Researcher: The target is a conserved repeat domain protein from Saprospira grandis, possibly just one domain of it, and the binder is an antibody Fv.

Target sequence: MQDSSIVVKMEKPRNAAAPTAFTPNNDGNNDRFFIQGDEKVEQVLVFRVYDRWGELVYEGVDLDPNDPQQGWDGSFKGKPMNSGVYAWYAEVLYIDGETAVIKGAVNLLR

Starting design: VH: QVQLVQSGAEVKKPGASVKVSCKASGYTFTDYDMHWVRQAPGQGLEWMGEIETETGETNYNEKFKSRVTMTRDTSTSTVYMELSSLRSEDTAVYYCARAKEIAGPDLWGQGTTVTVSS VL: DIQMTQSPSSLSASVGDRVTITCRASQGIFFLSAWYQQKPGKAPKLLIYSDDYLQTGVPSRFSGSGSGTDFTFTISSLQPEDIATYYCQQRQSRQLTFGQGTKLEIK

Folding the sequences together gives this model.
């Protein structure tokens, strides 16, 4: 549970997470927003990103973790999205067969 | 102090229009979008729409789209909501509320009572 | 259009009780639900956002849970100042809708 400005929570033997920012400017660095995980994460069952209006701007299903090509490039219907904060949601499958929902926000920086 | 201060109560006849203002202070106005939510006496909350304060782009509830106009003035940090062709069922308290990112509206104005009576 | 069906419409409970209010969405809501408290004569106040995040300054006895279509709001130990009407809210697909509200009274 988090309700303060500073909380450190350490004990995730099956870590899956996503960056808090990315820069989709085609320089080869941080151009894609994707789910990352340790060796316990088997698959990303669903990965979604929403804009400020609550519109779905990216969805992936049955993705591999740690694969930038299986992530969001900051565009929607062929148009680059504006800089700003986007919501994301993912369901991950662990190698023991259990699943978890993870979610957060990401800053698209141009 | 961070706050939203709305214009005063209005009494209107059916068929008239009302324009409610909402002045923001204590924060960077264009960092937050503004929502309008109304509440009829004894009833629940009804979302009317939102305006992106930086650009003026709007997103209205379809129920009100033909009668509502939201505008903003960045030089005065003020948002306006105008509702036309008023009916008695538009009698309500009208709230402005700011929101940033994916969180719902987190700071609300004090409300403006609009009474529509013949 | 995403409907939010909130239950119960009213309830009475004693100080110290655990209180649970539910909302069901007509289609899946992913990350974009919230809960509000409204005391008589006052504007609503945000308590829980993004399904289960506690807003700054809100007492820890308030919590949210759930995902998809079923969401739950809980007061772990009811206090006298918690007399209010509570609303769930969703914000997805350019649509923001509230549940119809739950009026909470103290016995």
């Amino acid at each position: 549970m988090q309700d303060s400005s500073i909380v450190v929570k350490m004990e995730k033997p099956r870590n899956a997470a996503a960056p808090t920012a990315f820069t989709p400017n085609n320089d080869g660095n941080n151009d894609r927003f994707f789910i990352q995980g340790d060796e316990k994460v088997e698959q990303v069952l669903v990965f979604r990103v929403y804009d400020r209006w609550g519109e779905l701007v990216y969805e992936g299903v049955d993705l591999d973790p740690n694969d930038p090509q299986q992530g969001w490039d900051g565009s929607f219907k062929g148009k680059p999205m504006n800089s700003g904060v986007y919501a994301w949601y993912a369901e991950v499958l662990y190698i023991d067969g259990e699943t978890a929902v993870i979610k957060g926000a990401v800053n698209l920086l141009r | 102090q961070v706050q939203l201060v709305q214009s005063g109560a209005e009494v209107k006849k059916p068929g008239a229009s009302v324009k409610v203002s909402c002045k923001a202070s204590g924060y960077t106005f264009t960092d937050y979008d503004m929502h309008w939510v109304r509440q009829a006496p004894g009833q629940g909350l009804e979302w009317m729409g939102e305006i992106e304060t930086e650009t003026g782009e709007t997103n209205y509830n379809e129920k009100f789209k033909s009668r509502v106009t939201m505008t903003r003035d960045t030089s005065t940090s003020t948002v306006y909501m105008e509702l036309s062709s008023l009916r008695s069922e538009d009698t309500a308290v009208y709230y402005c509320a700011r929101a940033k990112e994916i969180a719902g509206p987190d700071l609300w104005g004090q409300g403006t009572t609009v009474t529509v009576s013949s | 259009d995403i409907q939010m069906t909130q239950s119960p419409s009213s309830l009475s409970a004693s100080v110290g009780d655990r209180v649970t209010i539910t909302c069901r969405a007509s289609q899946g809501i992913f990350f974009l639900s919230a809960w509000y408290q409204q005391k008589p004569g006052k504007a609503p106040k945000l308590l829980i956002y993004s399904d289960d995040y506690l807003q700054t300054g809100v007492p820890s006895r308030f919590s949210g849970s759930g995902s998809g279509t079923d969401f739950t709001f809980t007061i772990s130990s009811l206090q006298p100042e918690d007399i209010a009407t509570y609303y769930c809210q969703q914000r997805q697909s350019r649509q923001l809708t509230f549940g119809q509200g739950t009026k909470l009274e103290i016995k």

What is the site like?

Modeller: It combines strand residues Y50, V85, A87, W88, Y89 and K103 with loop residues D51, R52, W53, G54, E55 and S83. Target residues carry no prefix, while H: and L: mark the binder's heavy and light chains, each numbered sequentially rather than by an antibody scheme. Every structure and outcome here is computed, not measured.

Researcher: The first variant combines H:D33N in CDR-H1, L:L54P in CDR-L2 and L:R91Y in CDR-L3. What do the original residues touch?

Modeller: That is unknown, because the starting design has no reliable placement on the target. The variant is less likely to bind, by the model. It has no reliable placement either, and no single substitution can be blamed.

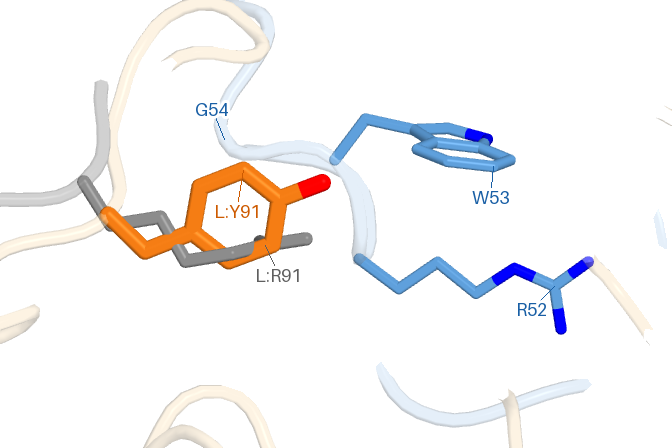
L:R91Y near target R52, W53 and G54, with the old side chain gray, the new one orange and target residues blue. Each close-up shows one of several predicted models, with close polar atoms joined by dashes; the text goes by what most predictions agree on, which may be fewer bonds.

Researcher: What about L:R91L alone, trading a positive charge for a branched hydrocarbon?

Modeller: The arginine has no established partner here. Leucine is predicted to destabilize the complex relative to the start, and with the position still uncertain, contacts cannot say why.

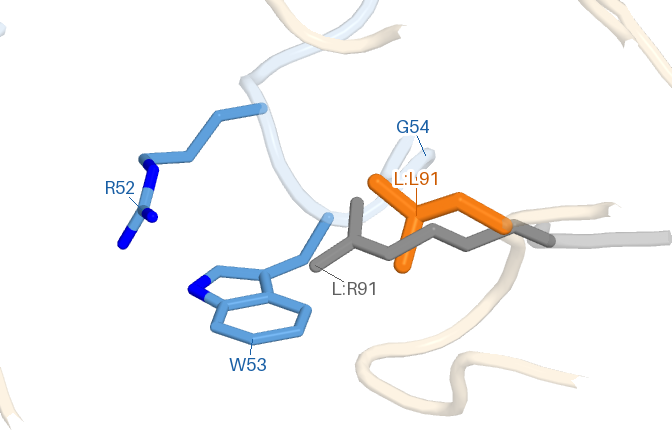
L:R91L with target R52, W53 and G54.

Researcher: Take H:E101K in CDR-H3, L:D51R in CDR-L2 and L:S93I in CDR-L3 together.

Modeller: None of the old residues has a known contact. The modelled interface deteriorates. Reversing two negative charges may suit a site bearing R52 and K103 poorly, but that is a guess without a dependable structure.

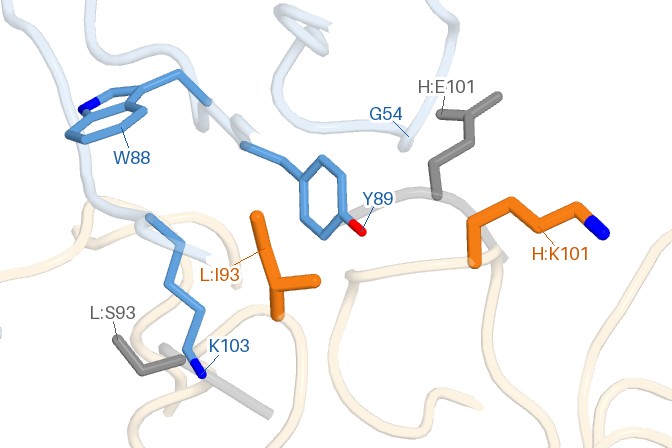
L:S93I and H:E101K with target G54, W88, Y89 and K103.

Researcher: And L:R91A, which cuts that arginine back to a methyl group?

Modeller: By the model, it is less likely to bind than the start. Neither structure is trustworthy enough to show what is lost.

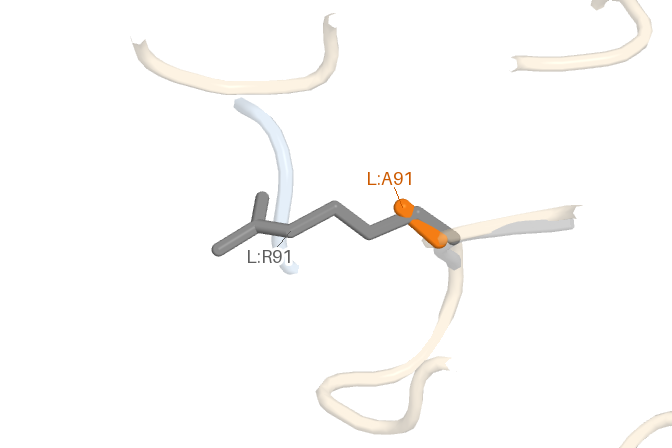
L:R91A, with no target residue close enough to draw.

Researcher: H:E57P puts a proline into CDR-H2. Does that matter?

Modeller: The glutamate has no defined contact, and the modelled interface is essentially unchanged. Proline restricts the backbone, but the binder remains unsettled and the start stays the running best.

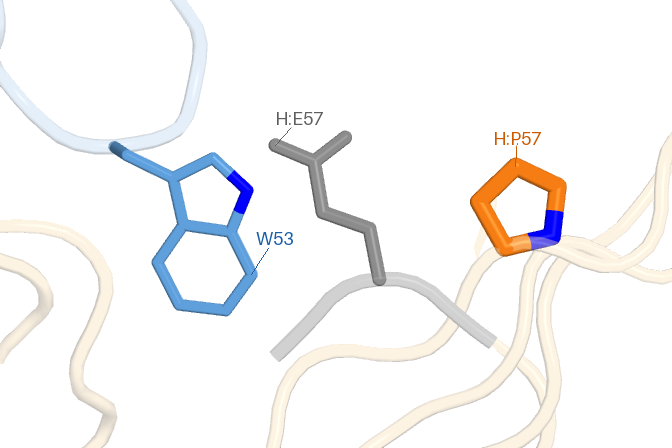
H:E57P beside target W53.

Researcher: How does an aromatic ring in CDR-L3 fare, with L:Q92Y?

Modeller: It replaces a glutamine with no identifiable partner and is predicted to destabilize the complex. The ring cannot be placed with confidence, so the cause is unclear.

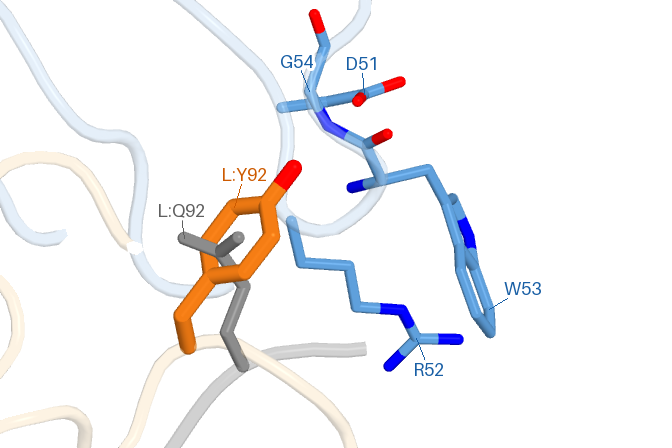
L:Q92Y with target D51, R52, W53 and G54.

Researcher: L:R94V removes another CDR-L3 arginine.

Modeller: Its contacts in the start are likewise unknown. The modelled interface deteriorates with valine, and no stable arrangement emerges to explain it.

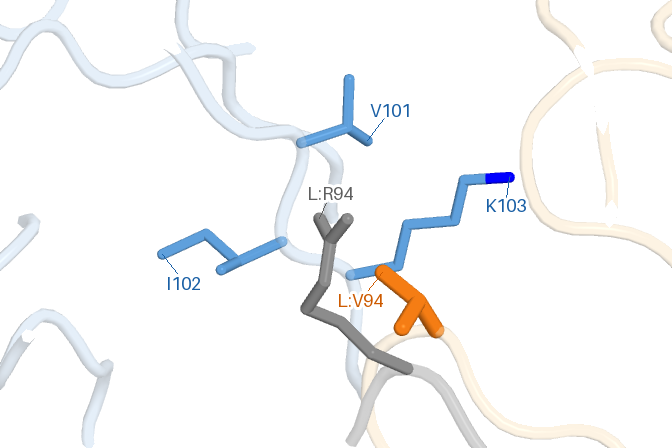
L:R94V with target V101, I102 and K103.

Researcher: What does L:D52F do in CDR-L2?

Modeller: It swaps an aspartate of unknown role for a large hydrophobic ring. This variant is less likely to bind, by the model, and its docking is too uncertain to interpret. The start remains the running best.

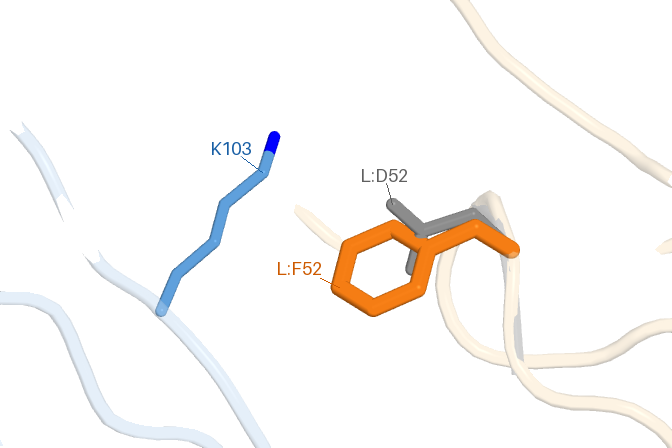
L:D52F beside target K103.

Researcher: And H:E52Y, in CDR-H2?

Modeller: The glutamate has no assignable contact. Tyrosine is predicted to stabilize the complex, and this variant becomes the running best. The binder now adopts a credible position, with H:Y52 lying against R52 and W53. An aromatic face suits both the flat, charged end of arginine and the tryptophan ring, which probably gives the antibody an anchor.

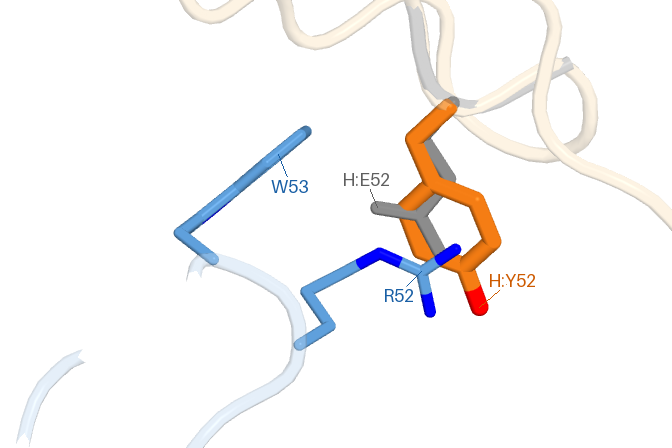
H:E52Y with target R52 and W53.

Researcher: With H:Y52 in place, what happens on making L:R91L?

Modeller: Here L:R91 hydrogen-bonds to the backbone of W53 and rests against W53 and G54. With leucine, the modelled interface deteriorates sharply, and the defined placement disappears. Leucine's side chain cannot donate that hydrogen bond, on which this design seems to depend. The arginine stays.

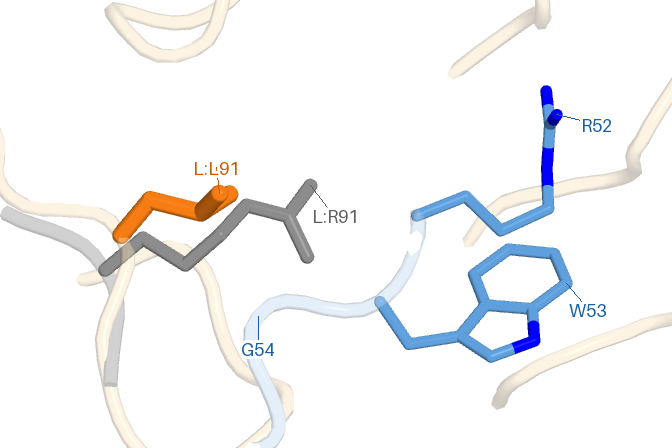
L:R91L with target R52, W53 and G54.

Researcher: Now three side chains shrink: H:E101G and H:I102V in CDR-H3, and L:F30S in CDR-L1.

Modeller: Beforehand, H:E101 lies against V85, H:I102 against A87 and L:F30 against Y50. The variant is more likely to bind, by the model, and all three substitutions enter the running best. The binder shifts, so that H:V102 meets R52, H:G101 just grazes R52 and L:S30 only brushes Y50. Less bulk may let the loops seat differently, though the individual contributions cannot be separated.

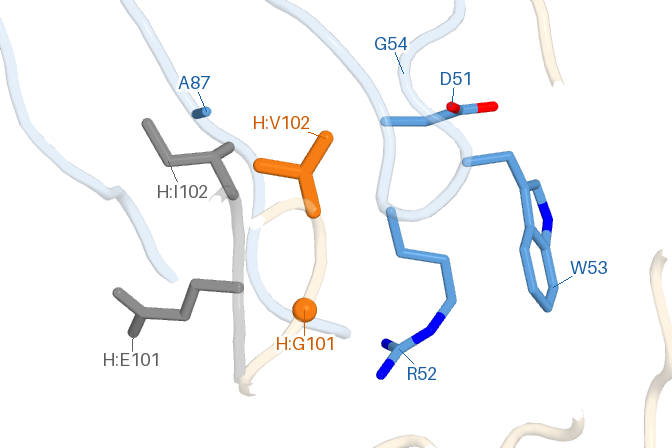
H:I102V and H:E101G with target D51, R52, W53, G54 and A87.

Researcher: How does L:R91L behave in this shifted arrangement?

Modeller: The arginine still sits against W53 and hydrogen-bonds to its backbone. Replacing it is predicted to destabilize the complex greatly. Once more the binder has no dependable position, suggesting that this design also relies on the arginine's hold on the target loop. The running best is unchanged.

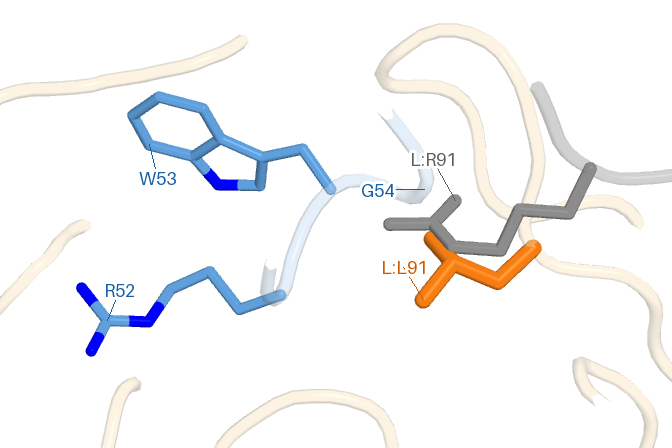
L:R91L alongside target R52, W53 and G54.

Researcher: Consider L:D51A and L:Y53D in CDR-L2, together with L:R91L and L:S93N in CDR-L3.

Modeller: In the running best, L:D51 has no persistent contact and L:Y53 leans on K103. L:R91 holds W53 as before, and L:S93 shares a backbone-to-backbone hydrogen bond with G54. The modelled interface improves, and all four substitutions are carried forward.

L:D53 forms a salt bridge with K103, and the unchanged L:L32 gains contact with Y50. L:N93 keeps the G54 bond, which needs no side-chain atoms. L:A51 still has no regular partner, and L:L91 only skims W53 and G54. Since L:R91L alone is unfavorable in every earlier background, its companions probably compensate for it. The new charge pair is a plausible source, but no variant isolates it.

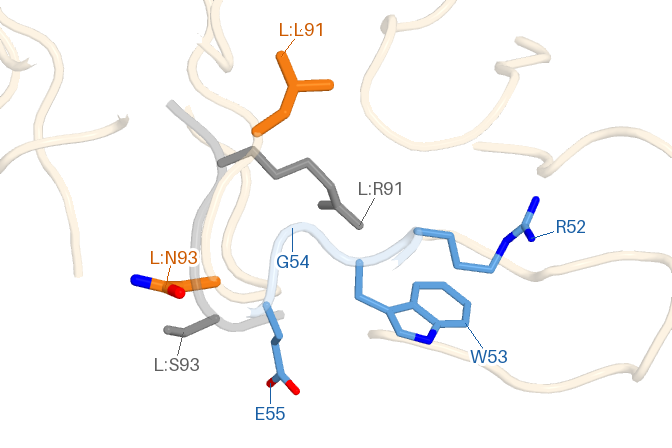
L:S93N and L:R91L with target R52, W53, G54 and E55.

Researcher: What about H:D31E in CDR-H1, H:E50L in CDR-H2, L:F31I in CDR-L1 and L:D53A in CDR-L2?

Modeller: H:D31 lightly touches R52, and H:E50 lies against W53. L:F31 spans A87, W88, Y89 and K103, while L:D53 pairs with K103. By the model, the variant is far less likely to bind, so the running best stands.

The binder moves. H:L50 still meets W53, but H:E31 and L:A53 have no lasting contacts, and L:I31 touches Y50 and A87 without reaching W88, Y89 or K103. H:Y52 and H:E57 both lose W53, and the backbone of L:S50 loses its hydrogen bond to K103. There are gains, as H:D33 meets R52 and H:V102 contacts V85 and bonds to it backbone to backbone. These apparently cannot offset the weaker hold on W53, K103 and the aromatic strand residues, though the blame cannot be divided among the substitutions.

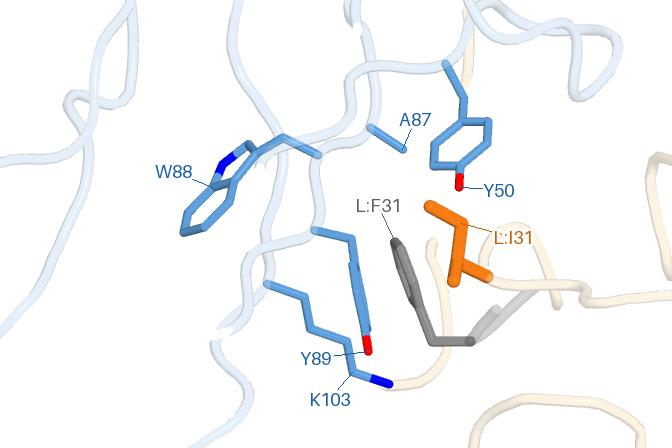
L:F31I with target Y50, A87, W88, Y89 and K103.

Researcher: And L:Q92Y on the present running best?

Modeller: The glutamine now makes only glancing contact with Y50, W53 and G54. Tyrosine is predicted to stabilize the complex and is kept. Its ring settles against Y50, likely replacing loose contacts with firmer aromatic packing. The same substitution is unfavorable in the starting design, so its benefit seems to require a binder already positioned to bring the rings together.

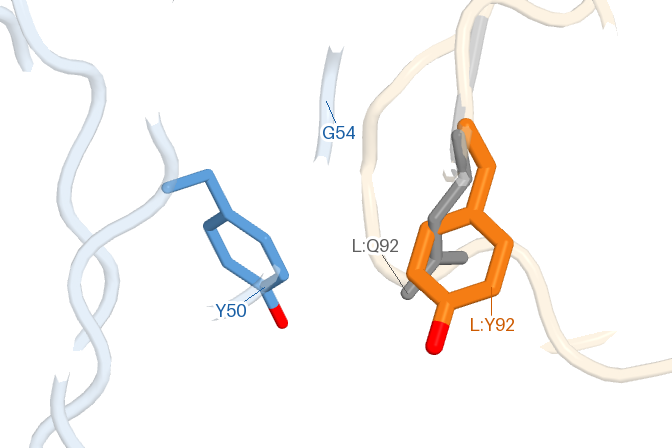
L:Q92Y with target Y50 and G54.

Researcher: Which design comes out best overall?

Modeller: That one. It carries H:E52Y, H:E101G, H:I102V, L:F30S, L:D51A, L:Y53D, L:R91L, L:Q92Y and L:S93N. By the model, it is far more likely to bind than the start, and its interface is predicted with confidence.

Final design: VH: QVQLVQSGAEVKKPGASVKVSCKASGYTFTDYDMHWVRQAPGQGLEWMGEIYTETGETNYNEKFKSRVTMTRDTSTSTVYMELSSLRSEDTAVYYCARAKGVAGPDLWGQGTTVTVSS VL: DIQMTQSPSSLSASVGDRVTITCRASQGISFLSAWYQQKPGKAPKLLIYSADDLQTGVPSRFSGSGSGTDFTFTISSLQPEDIATYYCQQLYNRQLTFGQGTKLEIK

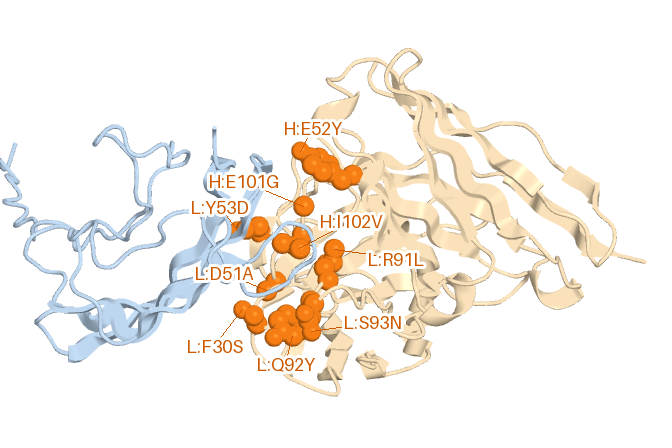
The whole final complex, with the target pale blue, the binder pale orange and side chains that differ from the start as orange spheres.

Researcher: So what does this target want from a binder?

Modeller: The predictions favor holding the R52 to E55 loop and the strand residues together. On the loop, they favor an aromatic at H:52 against R52 and W53, with H:E50, H:E57 and H:N59 also around W53. Complementary charges flank it, with H:D33 bridging to R52 and L:R94 to E55. The backbones of L:N93 and L:R94 hydrogen-bond to those of G54 and W53, respectively.

On the strands, they favor a broad ring at L:31, where phenylalanine covers Y50, W88, Y89 and K103. Y50 also takes a ring at L:92, a hydrophobic neighbor in L:L32 and a hydrogen bond from the small, polar L:S30. K103 is met by the acidic L:D52 and L:D53 and the backbone of L:S50. Small residues at H:101 and H:102 fit this arrangement, although their evidence comes from a combined change.

The predictions argue against removing L:R91 without support elsewhere, and against a combination that strips both the L:31 ring and the L:53 charge. They also caution against judging a substitution before the binder has a settled position, since a ring that is unfavorable then can help once it has a partner.